# Reading a nanobody interface on an archaeal output domain

A phenylalanine sits at the end of a helix, just before a glycine in a loop. It belongs to a largely helical site on our target, a Nitrosopumilus output domain-containing protein from Thermococcus. Every structure and binding outcome here is computed, and none has been measured.

The target sequence: MSDPRVGSAMVTATAKEILRRLGRPFEATITAYLNSKYDKGIEIIEEDPRKFYSALKELFGEFAAKIFIYNLVAELHLPVKSTEIEDLLQILEEYIGG

The starting nanobody: QVQLQESGGGLVQAGGSLRLSCAASGRTVSDYSMGWFRQAPGTEREFVAAIIWSDRSPYYADSVKGRFTISIDKAKNTVYLQMNSLKPEDTAVYYCAALGADESEFLIAYWGQGTQVTVSS

Structure prediction before any mutation:
């Protein structure tokens, strides 16, 4: 097995772990929303982290959505040098692409 | 900070209807995505329905679509679950949940105590 930059799969797994620690209702609710809106599950974050962020905003508000993304980037052990949401989303996009 | 109290559970024959209520206090239901969850003995608590924070659109588990309706009465600060065409498989404790950010700056779920729904054949 190659030493993967399996960044996309790790992003989904980590997002699910964060949601599960918060409690099952968060994962279930966001999954129902994403399924209805995009016919996708949480793995949409691998395709478009900005759609996932937007879903969090609609469900829980912008502040909670920003905190979630910050925690995700931190748990992926990526360099968190900025708390600005655009920088955090860009870090995720680069990780997924790399 | 929000407190939730469910009511309206009971015993009902298959094919019947019940309406559950979830009265909220301390905070307005408008501050949260509001949901209903249920748990039968020996199972995990499962999603039933939610109204999302931003535009109050409803979302349902596949198993209840077309039979259950979630709604909000803002004036009474109350969330409802109208349950029609009930089946024995709907038997569970039903929980109301408020999902959102709190003073700890992260997401938290506030739960009610639950109300028992029993559907007899």
């Amino acid at each position: 097995m190659s030493d993967p930059r399996v960044g996309s799969a790790m992003v989904t797994a980590t997002a699910k772990e964060i949601l599960r620690r918060l409690g099952r209702p968060f994962e279930a609710t966001i999954t129902a929303y994403l399924n209805s809106k995009y016919d996708k599950g949480i793995e949409i974050i691998e395709e478009d982290p900005r759609k996932f962020y937007s879903a969090l905003k609609e469900l829980f508000g912008e502040f909670a959505a920003k905190i979630f993304i910050y925690n995700l980037v931190a748990e992926l052990h990526l360099p968190v040098k900025s708390t600005e949401i655009e920088d955090l989303l860009q870090i995720l996009e680069e990780y997924i692409g790399g | 900070q929000v407190q939730l109290q469910e009511s309206g559970g009971g015993l009902v024959q298959a094919g019947g209807s019940l309406r559950l209520s979830c009265a909220a206090s301390g905070r307005t239901v408008s501050d949260y995505s509001m949901g209903w969850f249920r748990q039968a003995p020996g199972t995990e608590r499962e999603f039933v329905a939610a109204i999302i924070w931003s535009d109050r659109s409803p979302y349902y588990a596949d198993s209840v679509k077309g039979r259950f309706t979630i709604s909000i009465d803002k004036a009474k600060n109350t969330v409802y679950l109208q349950m029609n065409s009930l089946k024995p498989e709907d038997t569970a404790v039903y929980y109301c949940a408020a999902l959102g950010a709190d003073e700890s700056e992260f997401l938290i779920a506030y739960w009610g105590q639950g109300t028992q729904v029993t559907v007899s054949s």

Residues are numbered sequentially along each chain, without an antibody scheme. Each mutant is built on and compared with the reference, the best design so far.

## 1. What does p.Ala109Gly do?

Predicted binding is much weaker. In the binder's CDR3, Ala109 rests against target Phe26, and with glycine the complex cannot be modelled reliably. Losing the methyl group may remove a useful nonpolar contact or loosen the loop.

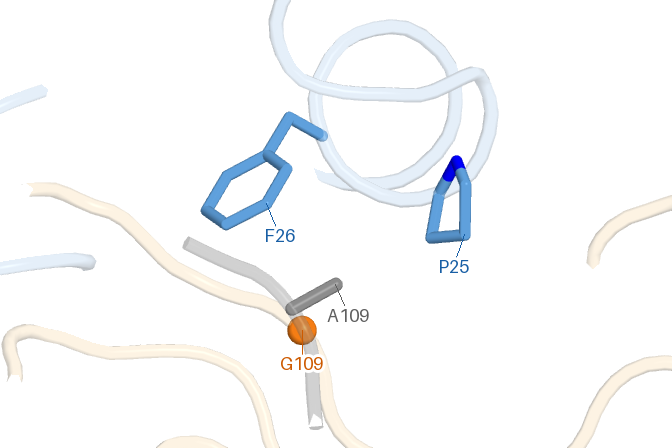
The p.Ala109Gly change near Pro25 and Phe26, with the old side chain gray, the new one orange and target residues blue. These views use one predicted model apiece and draw its polar contacts as dashes; the text goes by what most predictions agree on, which may be fewer bonds.

## 2. How does p.Leu99His/p.Ala101Asp/p.Phe106Tyr fare?

It comes out far behind in the prediction, with no dependable placement. In the reference CDR3, Leu99 meets target Pro25, Phe26, Thr29 and Phe60, Ala101 grazes target Ala64, and Phe106 touches target Leu22, Ile67 and Phe68. All three changes add polarity near mostly nonpolar partners, a plausible cost that we cannot assign to any one.

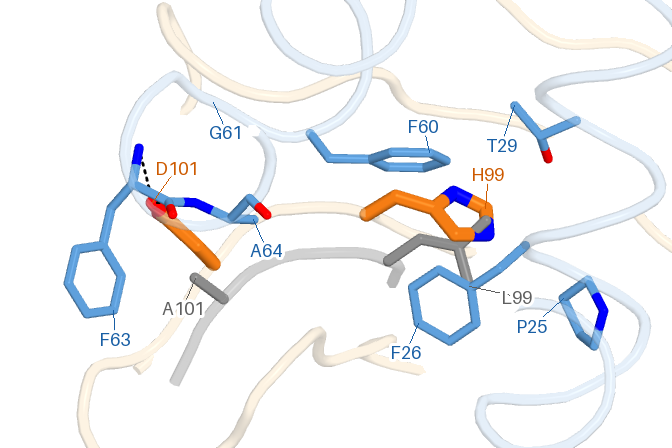
The p.Leu99His/p.Ala101Asp changes near target Phe26, Thr29, Phe60 and Ala64.

## 3. And a larger side chain, p.Ala109Ile?

Predicted affinity decreases sharply, and the binding position becomes uncertain. Isoleucine is hydrophobic, but its branched bulk may not fit where alanine meets target Phe26. Taken with glycine, this suggests a narrow size preference.

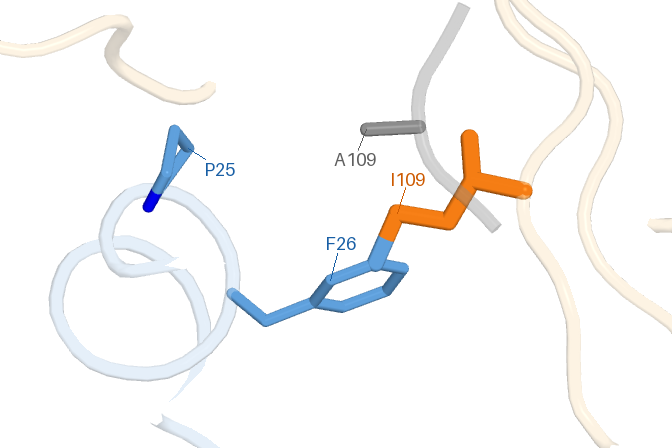
The p.Ala109Ile change beside target Pro25 and Phe26.

## 4. What follows from p.Leu99Ala/p.Glu105Pro/p.Ile108Gly?

This mutant is expected to be a much weaker binder, and no reliable complex emerges. Alanine shortens the well-connected Leu99. In the reference, Glu105 only skims target Phe63 and Ile67, and Ile108 skims target Phe26, but proline and glycine could reshape CDR3. These effects cannot be separated.

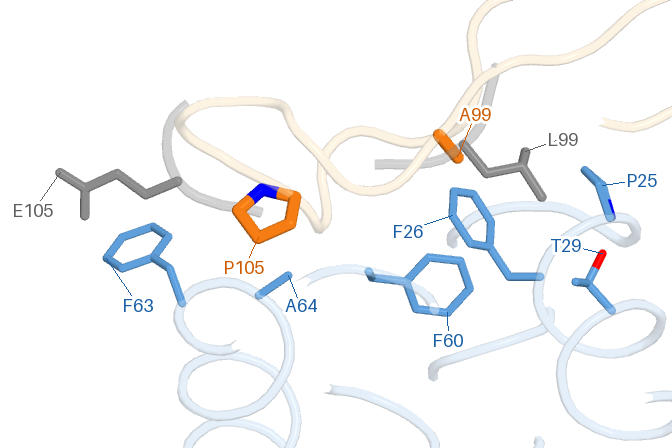
The p.Leu99Ala/p.Glu105Pro changes, laid onto the reference pose, near target Phe26, Phe60 and Phe63.

## 5. What about the isomer swap p.Ile108Leu?

Predicted binding is far weaker, leaving the pose unresolved. The binder's Ile108 hardly reaches target Phe26, so the contacts do not explain a loss this large.

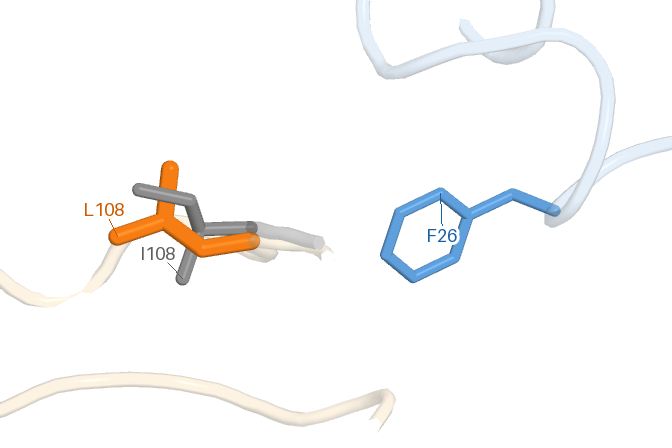
The p.Ile108Leu change beside target Phe26.

## 6. Where does p.Ala101Ser lead?

Predicted affinity increases, and this mutant becomes the reference. Serine brushes target Ala64 just as alanine did. Its hydroxyl offers a hydrogen-bonding group with little added bulk, but the contacts at this stage do not account for the gain.

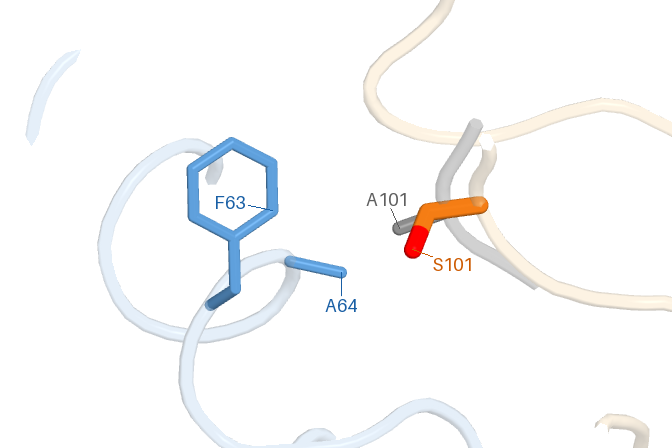
The p.Ala101Ser change near target Phe63 and Ala64.

## 7. How does p.Phe106Tyr/p.Ile108Leu/p.Ala109Asp compare?

It falls far behind in the prediction and has no trustworthy pose. Tyrosine adds a hydroxyl where Phe106 meets target Leu22, Ala64, Ile67 and Phe68, while aspartate brings charge beside target Phe26. Both may be unfavorable, but Leu108 was already very costly alone.

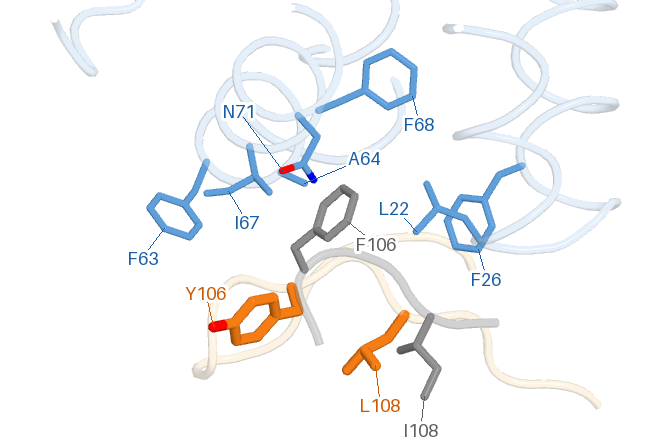
The p.Phe106Tyr/p.Ile108Leu changes near target Leu22, Phe26, Ile67 and Phe68.

## 8. What happens with p.Leu107Gln?

Predicted affinity decreases steeply, and the binder cannot be placed with confidence. Leu107 of CDR3 nestles among target Leu22, Phe26, Phe60 and Ala64. Glutamine's amide would probably give up water there without finding hydrogen-bond partners.

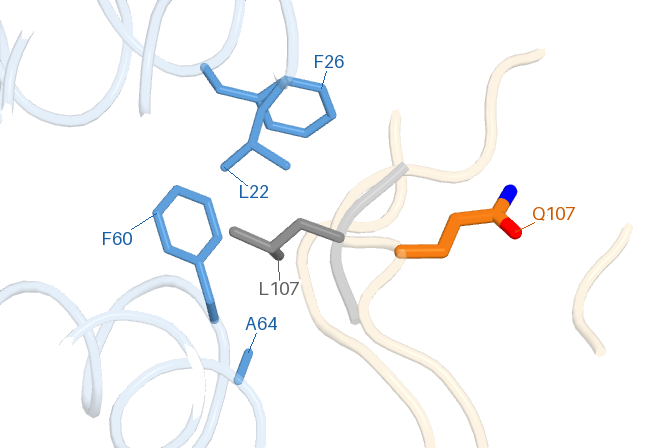
The p.Leu107Gln change among target Leu22, Phe26, Phe60 and Ala64.

## 9. What should we expect of p.Tyr59Asp/p.Ser101Gly/p.Phe106Tyr?

Predicted binding is much weaker, with an uncertain pose. Aspartate replaces the CDR2 ring that lies against target Tyr33 and Ser36, and glycine removes the newly gained serine. Tyr106 has now appeared in three heavy losses, but never alone, so its role remains unproven.

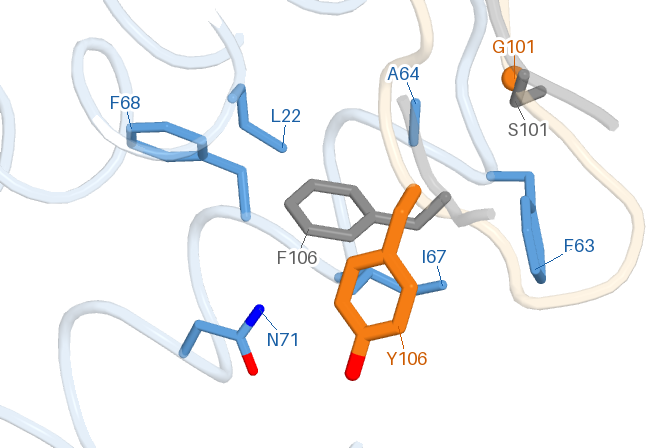
The p.Ser101Gly/p.Phe106Tyr changes, laid onto the reference pose, near target Leu22, Ala64 and Ile67.

## 10. What comes of p.Glu105Gly?

It comes out ahead in the prediction and becomes the reference, keeping Ser101. Glu105 has no lasting target contact, whereas glycine lightly touches target Phe63, Ala64 and Ile67. Removing a charge or freeing the backbone may help CDR3 settle. Notice that the binder's Phe106 loses its hold on target Leu22, Ala64 and Ile67, so that packing appears dispensable here.

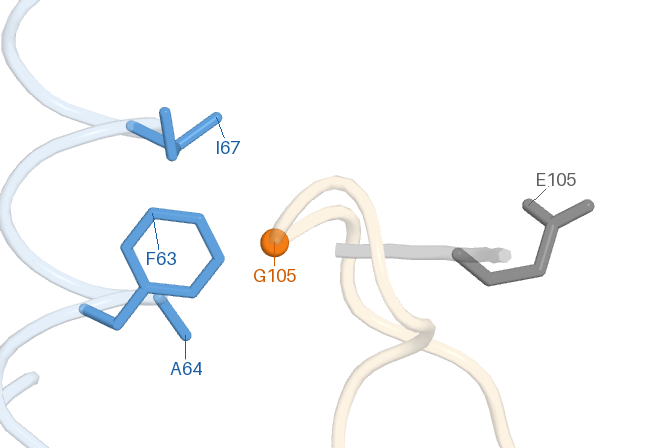
The p.Glu105Gly change near target Phe63, Ala64 and Ile67, with the old binder laid onto the new pose.

## 11. How does p.Trp53Asn/p.Ser54Thr/p.Leu107Ile turn out?

We get a much weaker predicted binder with no settled placement. In the reference, CDR2's Trp53 covers target Gly61, Ser54 hydrogen-bonds to target Glu58, and Leu107 meets target Leu22, Phe26 and Phe60. Losing the ring or adding branches near the backbone could each disturb the fit.

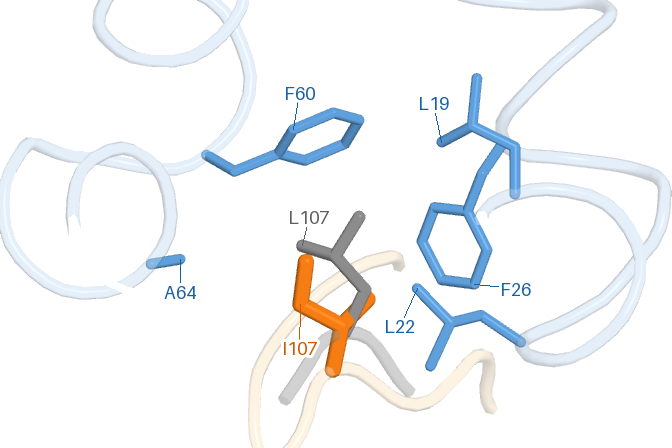
The p.Leu107Ile change, laid onto the reference pose, near target Leu22, Phe26 and Phe60.

## 12. What is the effect of p.Asp55Ser/p.Tyr59Ala/p.Ile108Tyr?

Predicted binding is stronger, and all three changes enter the reference. In CDR2, position 55 stays clear of the target, while Ala59 touches target Ala32 and Tyr33, where tyrosine touched Tyr33 and Ser36. Tyr108, like isoleucine, only grazes target Phe26.

Elsewhere, the binder's Tyr32 gains target Phe60 and Gly61, and its Ile52 gains target Glu58. Its Trp53 leaves target Gly61, and its Ser54 loses the bonds to the backbone of target Glu58. The smaller residue 59 may let the binder reseat, but no change is tested alone.

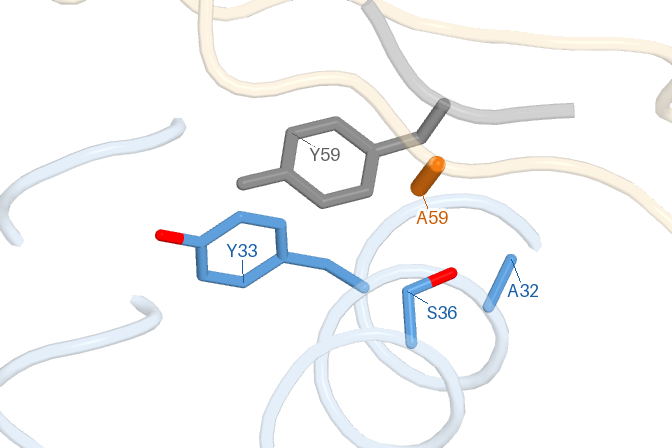
The p.Tyr59Ala change near target Ala32, Tyr33 and Ser36.

## 13. What does p.Leu99Ile bring?

Predicted affinity decreases. The binder's Leu99 lies against target Thr29 and Phe60, and isoleucine keeps Phe60 but trades Thr29 for Phe26. Since the two are similarly hydrophobic, shape probably makes the difference.

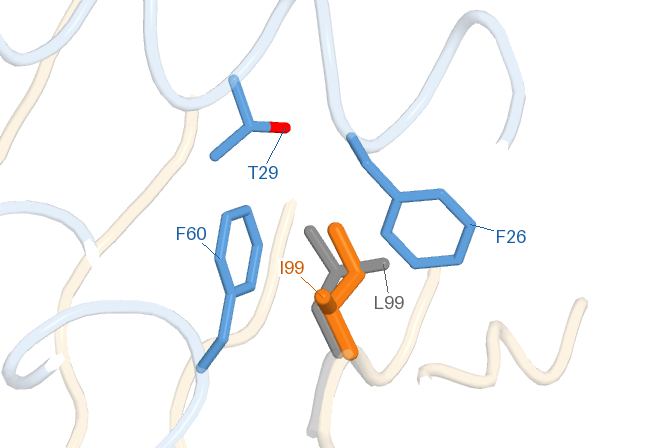
The p.Leu99Ile change near target Phe26, Thr29 and Phe60.

## 14. Where does p.Ser33Thr/p.Leu99Ala/p.Gly105Leu land?

It comes out behind in the prediction. In CDR1, Thr33 keeps serine's hydrogen bond to the backbone of target Leu59 and adds packing there. Leu105 settles against target Phe63 and Ile67, while Ala99 retains target Phe60 but loses Thr29.

Despite further new contacts, the binder's Tyr32 leaves target Phe60 and Gly61, and its Ser101 loses a hydrogen bond that the reference makes to the Phe60 backbone. These losses may outweigh the gains, though no single change can be blamed.

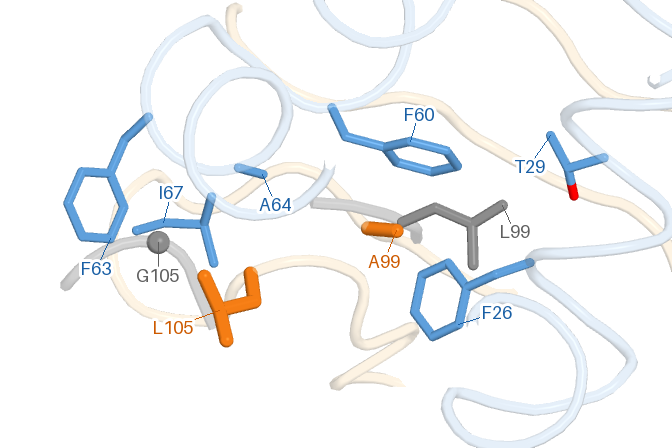
The p.Leu99Ala/p.Gly105Leu changes near target Thr29, Phe60, Phe63 and Ile67.

## 15. And p.Glu103Tyr/p.Leu107Val/p.Ala109Ser?

Predicted binding is about the same, so the reference stays. In CDR3, Tyr103 and Ser109 firm up previously faint contacts with target Phe63 and Phe26, respectively. Val107 keeps target Leu22 and Phe26 but no longer reaches Phe60. Gains and losses may cancel, and serine fits the idea that position 109 suits a small side chain.

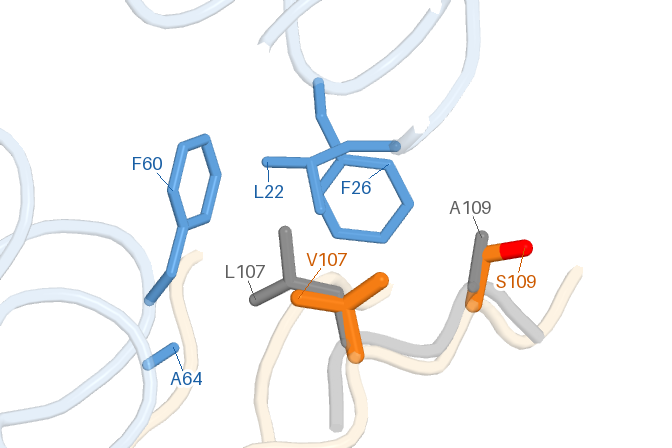
The p.Leu107Val/p.Ala109Ser changes near target Leu22, Phe26 and Phe60.

## 16. What happens with p.Ser33Lys?

The mutant is expected to be a far weaker binder, without a credible pose. Ser33 of CDR1 hydrogen-bonds to the backbone of target Leu59, as threonine also can. A long, charged lysine probably cannot fit this close approach.

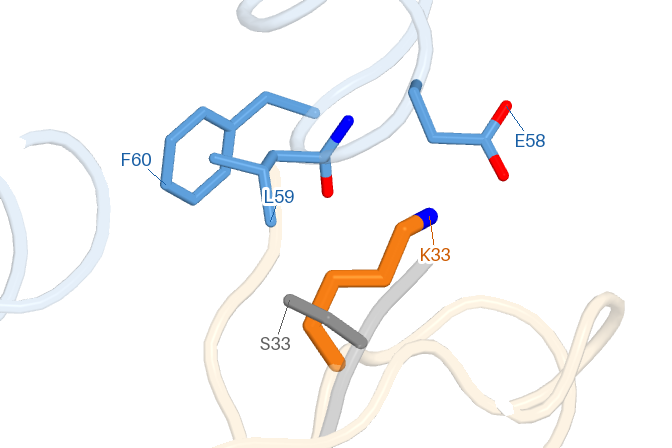
The p.Ser33Lys change near target Glu58, Leu59 and Phe60.

## What does this target want?

The best design is mutant 12, carrying p.Asp55Ser/p.Tyr59Ala/p.Ala101Ser/p.Glu105Gly/p.Ile108Tyr. Its interface is modelled confidently, and its predicted binding is much stronger than the start's.

Its sequence: QVQLQESGGGLVQAGGSLRLSCAASGRTVSDYSMGWFRQAPGTEREFVAAIIWSSRSPAYADSVKGRFTISIDKAKNTVYLQMNSLKPEDTAVYYCAALGSDESGFLYAYWGQGTQVTVSS

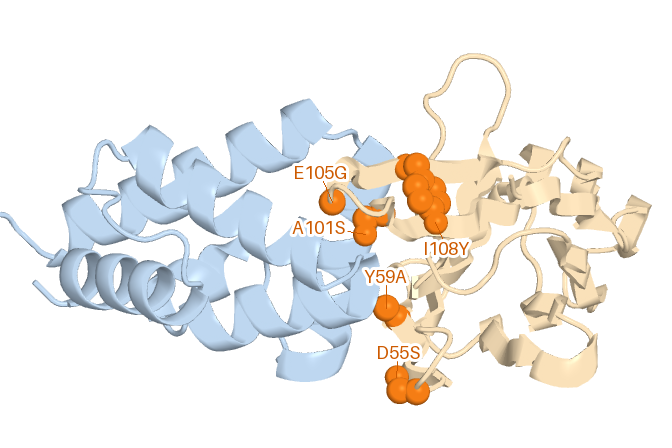
The final complex, with the target pale blue, the binder pale orange and side chains that differ from the start as orange spheres.

The predictions favor a hydrophobic center, with binder Leu99 against target Thr29 and Phe60, and binder Leu107 against target Leu22, Phe26 and Phe60. Small hydroxyl side chains at binder positions 33 and 101 reach the backbone of target Leu59 and Phe60. Glycine suits binder position 105, and alanine suits 109. Binder Ala59, against target Ala32 and Tyr33, is supported only together with Ser55 and Tyr108.

Around these, the binder's Tyr32 covers target Phe60 and Gly61, and its Ile52 meets target Tyr33, Glu58 and Leu59. The framework contributes too, though it is never varied. Phe37 and Trp111 touch target Pro25, Phe47 lies along target Ala28, Thr29 and Ala32, Glu44 forms a salt bridge with target Arg24, and Lys65 hydrogen-bonds to target Asn35.

In the binder, the predictions argue against a polar amide at 107, lysine at 33, glycine or branched bulk at 109, and even the conservative swaps to isoleucine at 99 and leucine at 108.